# Fitting a helical minibinder to a YdhG-like protein

This site on a bacterial YdhG-like domain-containing protein poses a mixed chemical problem. Aromatic rings lie beside hydrogen-bonding groups, with lysines and arginines around them, so a partner must cover nonpolar surface while accommodating polar atoms that lose their water.

Target sequence: MNKYETVEKYIASQPSKQSEILQKIRELVKAEMPDAEEAMGYGVASFRLNGKPLLYYAAFKNHIGIYPVPKADGKLADEIKKYQTGKGTMQFILDKPIPYNFIKSLVRARRDENITR

Starting binder, 72 residues: MSKELKKILSEMNEEEKEEVYIMLAIMKDKFGMSDEESDAKLKKALEEAKEKGKSVSDALEELYNEILKENQ

Predicted structure:
Amino acid sequence: MNKYETVEKYIASQPSKQSEILQKIRELVKAEMPDAEEAMGYGVASFRLNGKPLLYYAAFKNHIGIYPVPKADGKLADEIKKYQTGKGTMQFILDKPIPYNFIKSLVRARRDENITR
Amino acid sequence: MSKELKKILSEMNEEEKEEVYIMLAIMKDKFGMSDEESDAKLKKALEEAKEKGKSVSDALEELYNEILKENQ
């Protein structure tokens, strides 16, 4: 069982800056895809769309983690390289501006992957 | 990734494999696990799940909870 039963409780338990960022990511996904289902999974916040994983996101001491890395080409692939730190991991450093428009592009790319699968 | 784990994954549908890769990414980011340690734990968990007829999703959540207890 996850330490936090709801995404709301998970976000509320985070330090102020992390909590604000996670809440903005949560609201961005909800606005973009109102039918996405949020839940805790593997100890972090998540969204699923039509039963398939859309996005997992978490806060840490110095970064926000987003999983998985979507398949991409062109400009989106170039932007992913700026934040990718592992095969399935993107990290966003807390001391730098959080690129919410880029995160929205990641979410849209994940939706497109789920439709074509 | 070990030869044995690759074989187990080859028997899964794409959605199940994606859950595995997401869990691996989270374990490495959150706990700092090496590839070797995460592969070994995952292989054991998935083998046990197959023997017991347990879903991949349930096996991964149980594994996460075990790792969490070990790191408390």

The binder's second helix sets I22 and I26 among the target's tyrosines, while its fourth helix meets target Y42. All structures and effects on binding described here come from computation rather than measurement. Each candidate is made from, and compared with, the running best, initially the starting binder.

## I to W at position 26, D to H at position 29

Binder I26 rests against target Y42, V44, Y56 and Y67, while binder D29 hydrogen-bonds to target H63, Y67 and Q91. Replacing both brings a large predicted loss. No reliable bound arrangement emerges. The rings may crowd the site, but their effects cannot be separated.

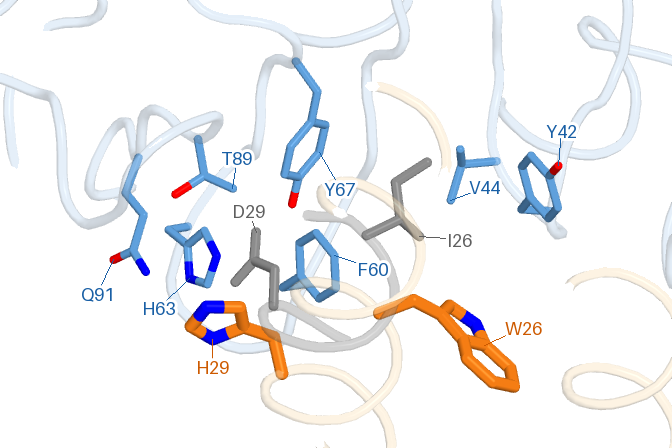
Binder substitutions I to W at 26 and D to H at 29, with old side chains gray, new ones orange, and target residues, including Y42, H63 and Y67, blue. Only one of the repeated predictions is pictured each time, with dashes for its possible hydrogen bonds; the text follows the consensus of the predictions, so the two can differ.

## E to N at position 14, E to W at position 19

Binder E14 grazes target R117, and binder E19 forms a salt bridge with target R48 and a hydrogen bond with Y42. Predicted binding is essentially unchanged. The asparagine finds no steady partner, while the tryptophan lies against target Y42, R48, P53 and Y56, perhaps trading polar bonds for packing. Neither is kept.

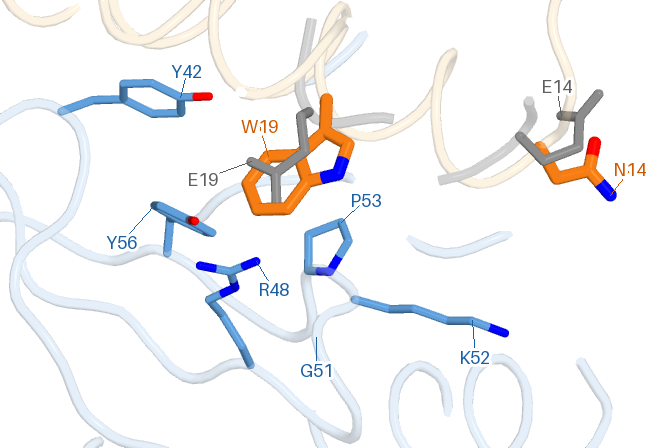
E to N at 14 and E to W at 19, with target Y42, R48 and P53.

## D to T at position 29, K to N at position 30

Binder D29 bonds to target H63, Y67 and Q91, and binder K30 leans on target F60. This candidate is expected to be a much weaker binder. Asparagine still touches F60, but threonine retains only the bond to Y67, suggesting that the lost carboxylate network matters.

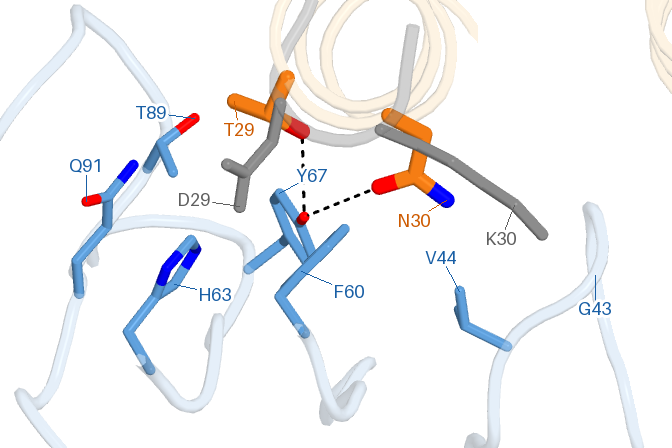
D to T at 29 and K to N at 30, with target F60, H63, Y67 and Q91.

## K to R at position 30

Arginine replaces the binder lysine lying against target F60. Neither a gain nor a loss is predicted, so lysine stays. Arginine also meets F60, and one long cationic side chain apparently serves as well as the other.

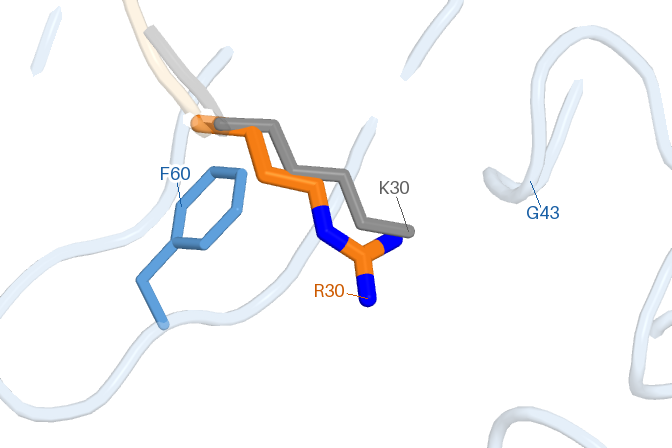
K to R at 30, with target G43 and F60.

## A to I at position 25

Binder A25, which sits against target G88, becomes isoleucine. The result is a large predicted loss. Isoleucine reaches target Y67 too, but binder I26 loses contact with target V44, Y56 and Y67. The added bulk probably props the helix away from the surface.

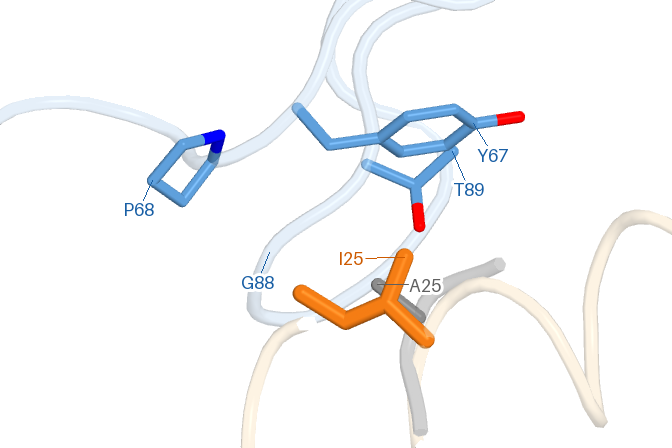
A to I at 25, with target Y67, G88 and T89.

## K to M at position 30

Methionine takes the place of binder K30 beside target F60. A predicted gain makes this the running best. Methionine touches both F60 and target M1; elsewhere, binder L68 meets M1 and binder N65 hydrogen-bonds to target K3. A flexible, uncharged chain plausibly suits these nonpolar neighbors better than lysine or arginine does.

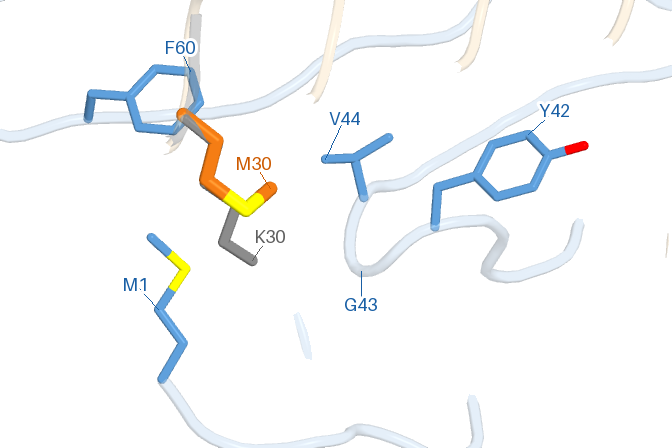
K to M at 30, with target M1 and F60.

## I to V at position 22

Binder I22, nestled against target P53, Y56 and P68, is shortened by one carbon. A much weaker binder is expected. Valine touches target Y42, Y56, Y67 and P68 but misses P53, and the bridge from binder E19 to target R48 disappears. Isoleucine's reach may help seat the helix.

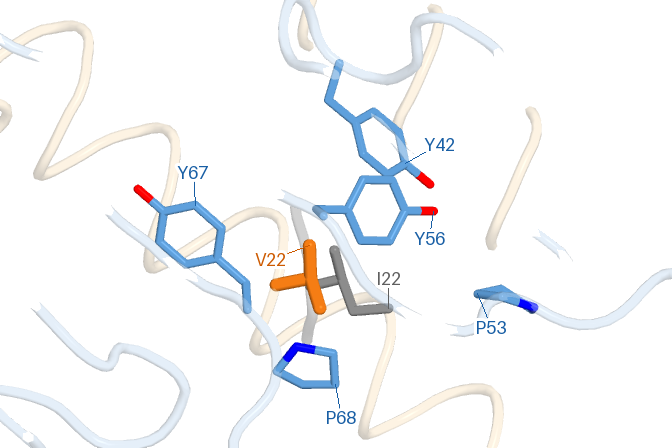
I to V at 22, with target P53, Y56 and P68.

## I to M at position 26, Q to I at position 72

Binder I26 contacts target Y42, V44, Y56 and Y67, whereas binder Q72 only brushes target M1. The pair produces a large predicted loss. Methionine keeps the same partners and the new isoleucine has no steady one, so these contacts explain little. Elsewhere, binder I22, N65 and L68 let go of target P53, K3 and M1, respectively.

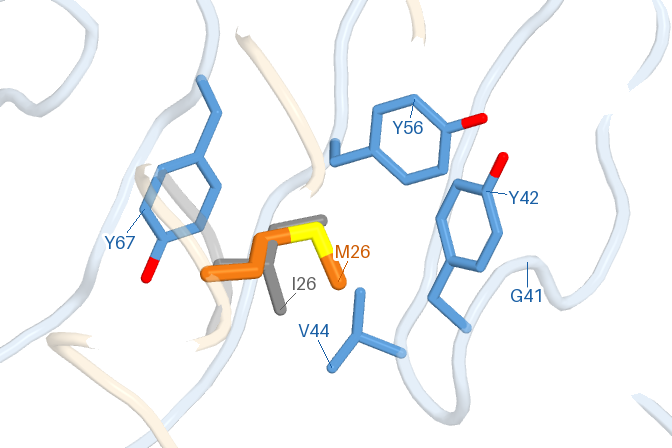
I to M at 26, with target Y42, V44, Y56 and Y67.

## E to P at position 15, E to Q at position 61

Binder E15 now only grazes target K52, and binder E61 hydrogen-bonds to the backbone of target Y42. Predicted binding holds level, and neither substitution is kept. Proline rests on K52, while glutamine scarcely reaches Y42, so that backbone bond appears dispensable in this combination.

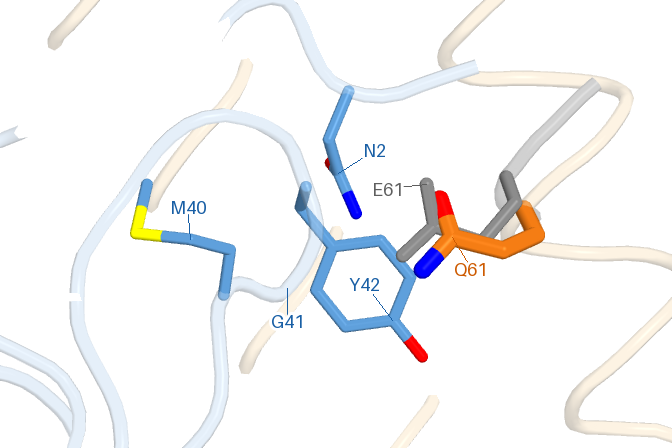
E to Q at 61, with target G41 and Y42.

## E to D at position 15, A to G at position 25

Binder E15 lightly touches target K52, and binder A25 abuts target G88. Shortening both leaves predicted binding about the same, and the running best stands. Aspartate forms a salt bridge with target R117, while glycine skims target Y67 and T89. The substitutions may each be neutral or may offset one another.

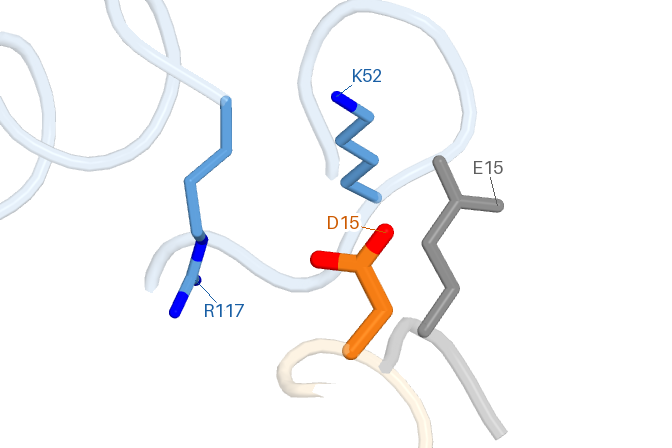
E to D at 15, with target K52 and R117.

## A to L at position 25, M to L at position 30

Binder A25 meets target G88, and binder M30 spans target M1 and F60. With two leucines, the predicted loss is large. Binder L25 presses on target Y67 and T89, and binder L30 keeps only F60. Crowding at 25 would fit the earlier isoleucine result, though the lost M1 contact may contribute.

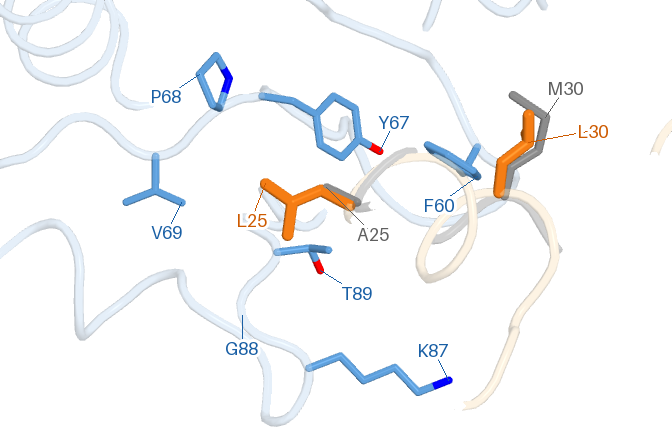
A to L at 25 and M to L at 30, with target F60, Y67 and T89.

## A to G at position 25, N to D at position 65

Binder A25 lies against target G88, and binder N65 hydrogen-bonds to target K3. This candidate is expected to be a stronger binder, and both substitutions join the running best. Aspartate forms a salt bridge with K3, glycine makes only glancing contact, and binder Y21 now meets target K87. Because glycine brings no gain in its earlier pairing, the charge pair is the likelier cause, though it is not tested alone.

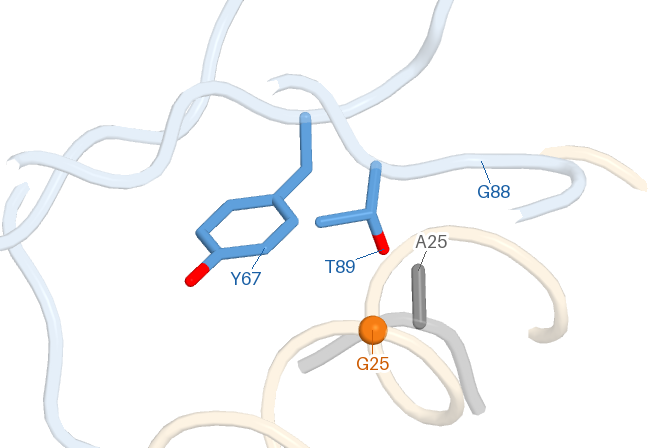
A to G at 25, with target Y67, G88 and T89.

## Y to R at position 21

Binder Y21, resting on target K87, becomes arginine. A large predicted loss follows, and the arginine holds no steady contact. An aromatic ring can lie along a lysine's hydrocarbon chain, whereas another positive charge is probably repelled.

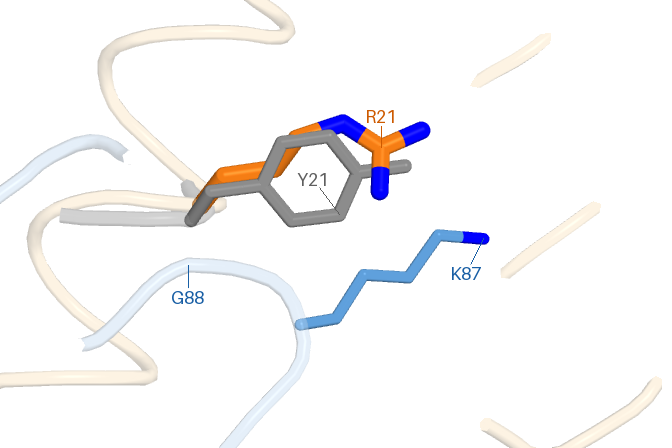
Y to R at 21, with target K87 and G88.

## E to H at position 61

Binder E61 touches target G41 and Y42 and bonds to the latter's backbone. With histidine, the candidate is expected to be a weaker binder. The ring meets Y42 without that bond, and binder E19 and I22 both leave target P53. Since the glutamine candidate tolerates losing the bond, these wider shifts may matter more.

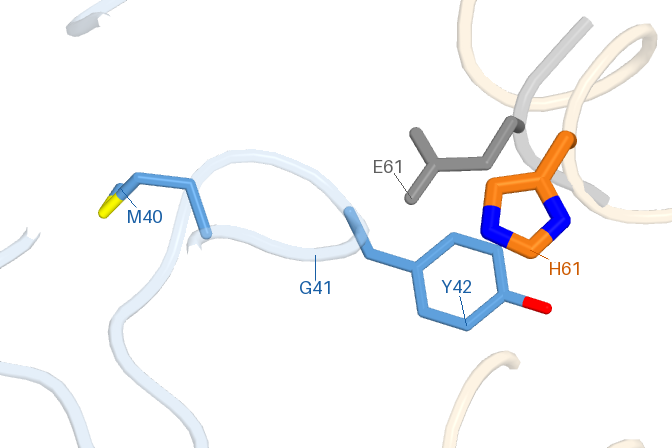
E to H at 61, with target M40, G41 and Y42.

## E to A at position 19, E to R at position 61

Binder E19 engages target Y42, R48 and P53, and binder E61 meets target G41 and Y42. Together the substitutions give a predicted loss. Alanine has no steady partner, and arginine hardly reaches Y42. Either reduction in contact could be responsible.

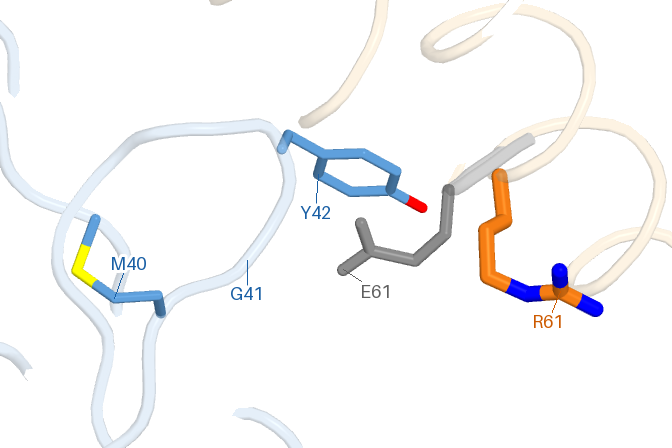
E to R at 61, with target M40, G41 and Y42.

## K to E at position 44, L to Y at position 68

Binder K44, on the third helix, has no steady target contact, while binder L68 touches target M1. A weaker binder is expected. Glutamate remains unengaged and tyrosine keeps M1, but binder F31 loses it. The larger ring may disturb local packing, although an indirect effect of the charge reversal is also possible.

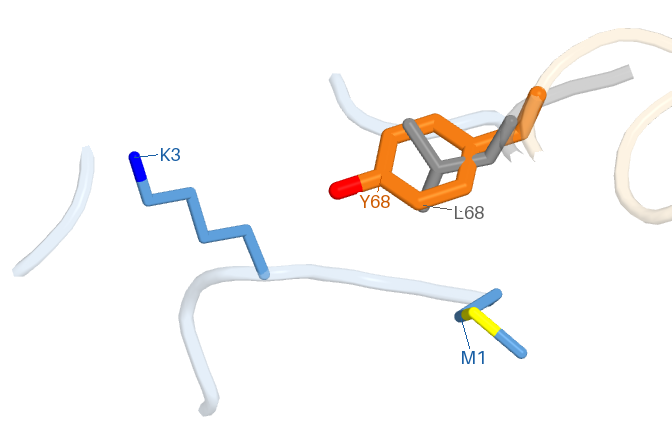
L to Y at 68, with target M1 and K3.

## What this target asks of a binder

The overall best carries K to M at position 30, A to G at position 25 and N to D at position 65. It is expected to be a stronger binder than the start, with a confidently modelled interface.

Final sequence: MSKELKKILSEMNEEEKEEVYIMLGIMKDMFGMSDEESDAKLKKALEEAKEKGKSVSDALEELYDEILKENQ

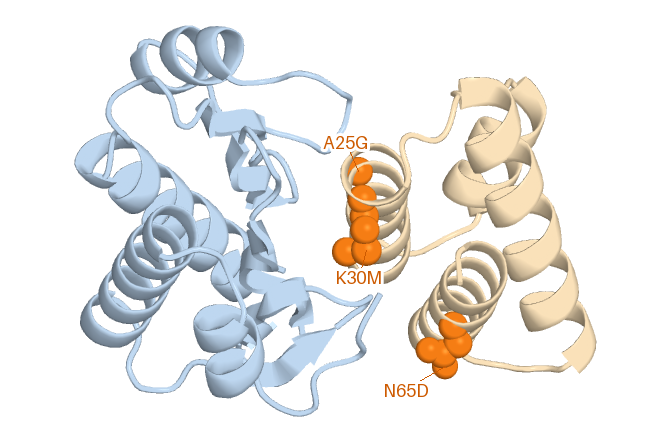
The whole final complex, with the target pale blue, the binder pale orange and side chains that differ from the start as orange spheres.

At the center, the predictions favor isoleucines at binder positions 22 and 26 among the target's tyrosines, and aspartate at 29 facing target H63, Y67 and Q91, though the evidence for 26 and 29 comes from paired substitutions. They favor glycine or alanine at 25, methionine at 30 between target M1 and F60, and tyrosine at 21 against target K87.

Around this center, they favor an acid at binder position 65 opposite target K3, and glutamate over histidine at 61. Binder positions 14, 15 and 19 appear to tolerate some variation. The changes they most clearly disfavor are added bulk at 25, shortening to valine at 22 and arginine at 21.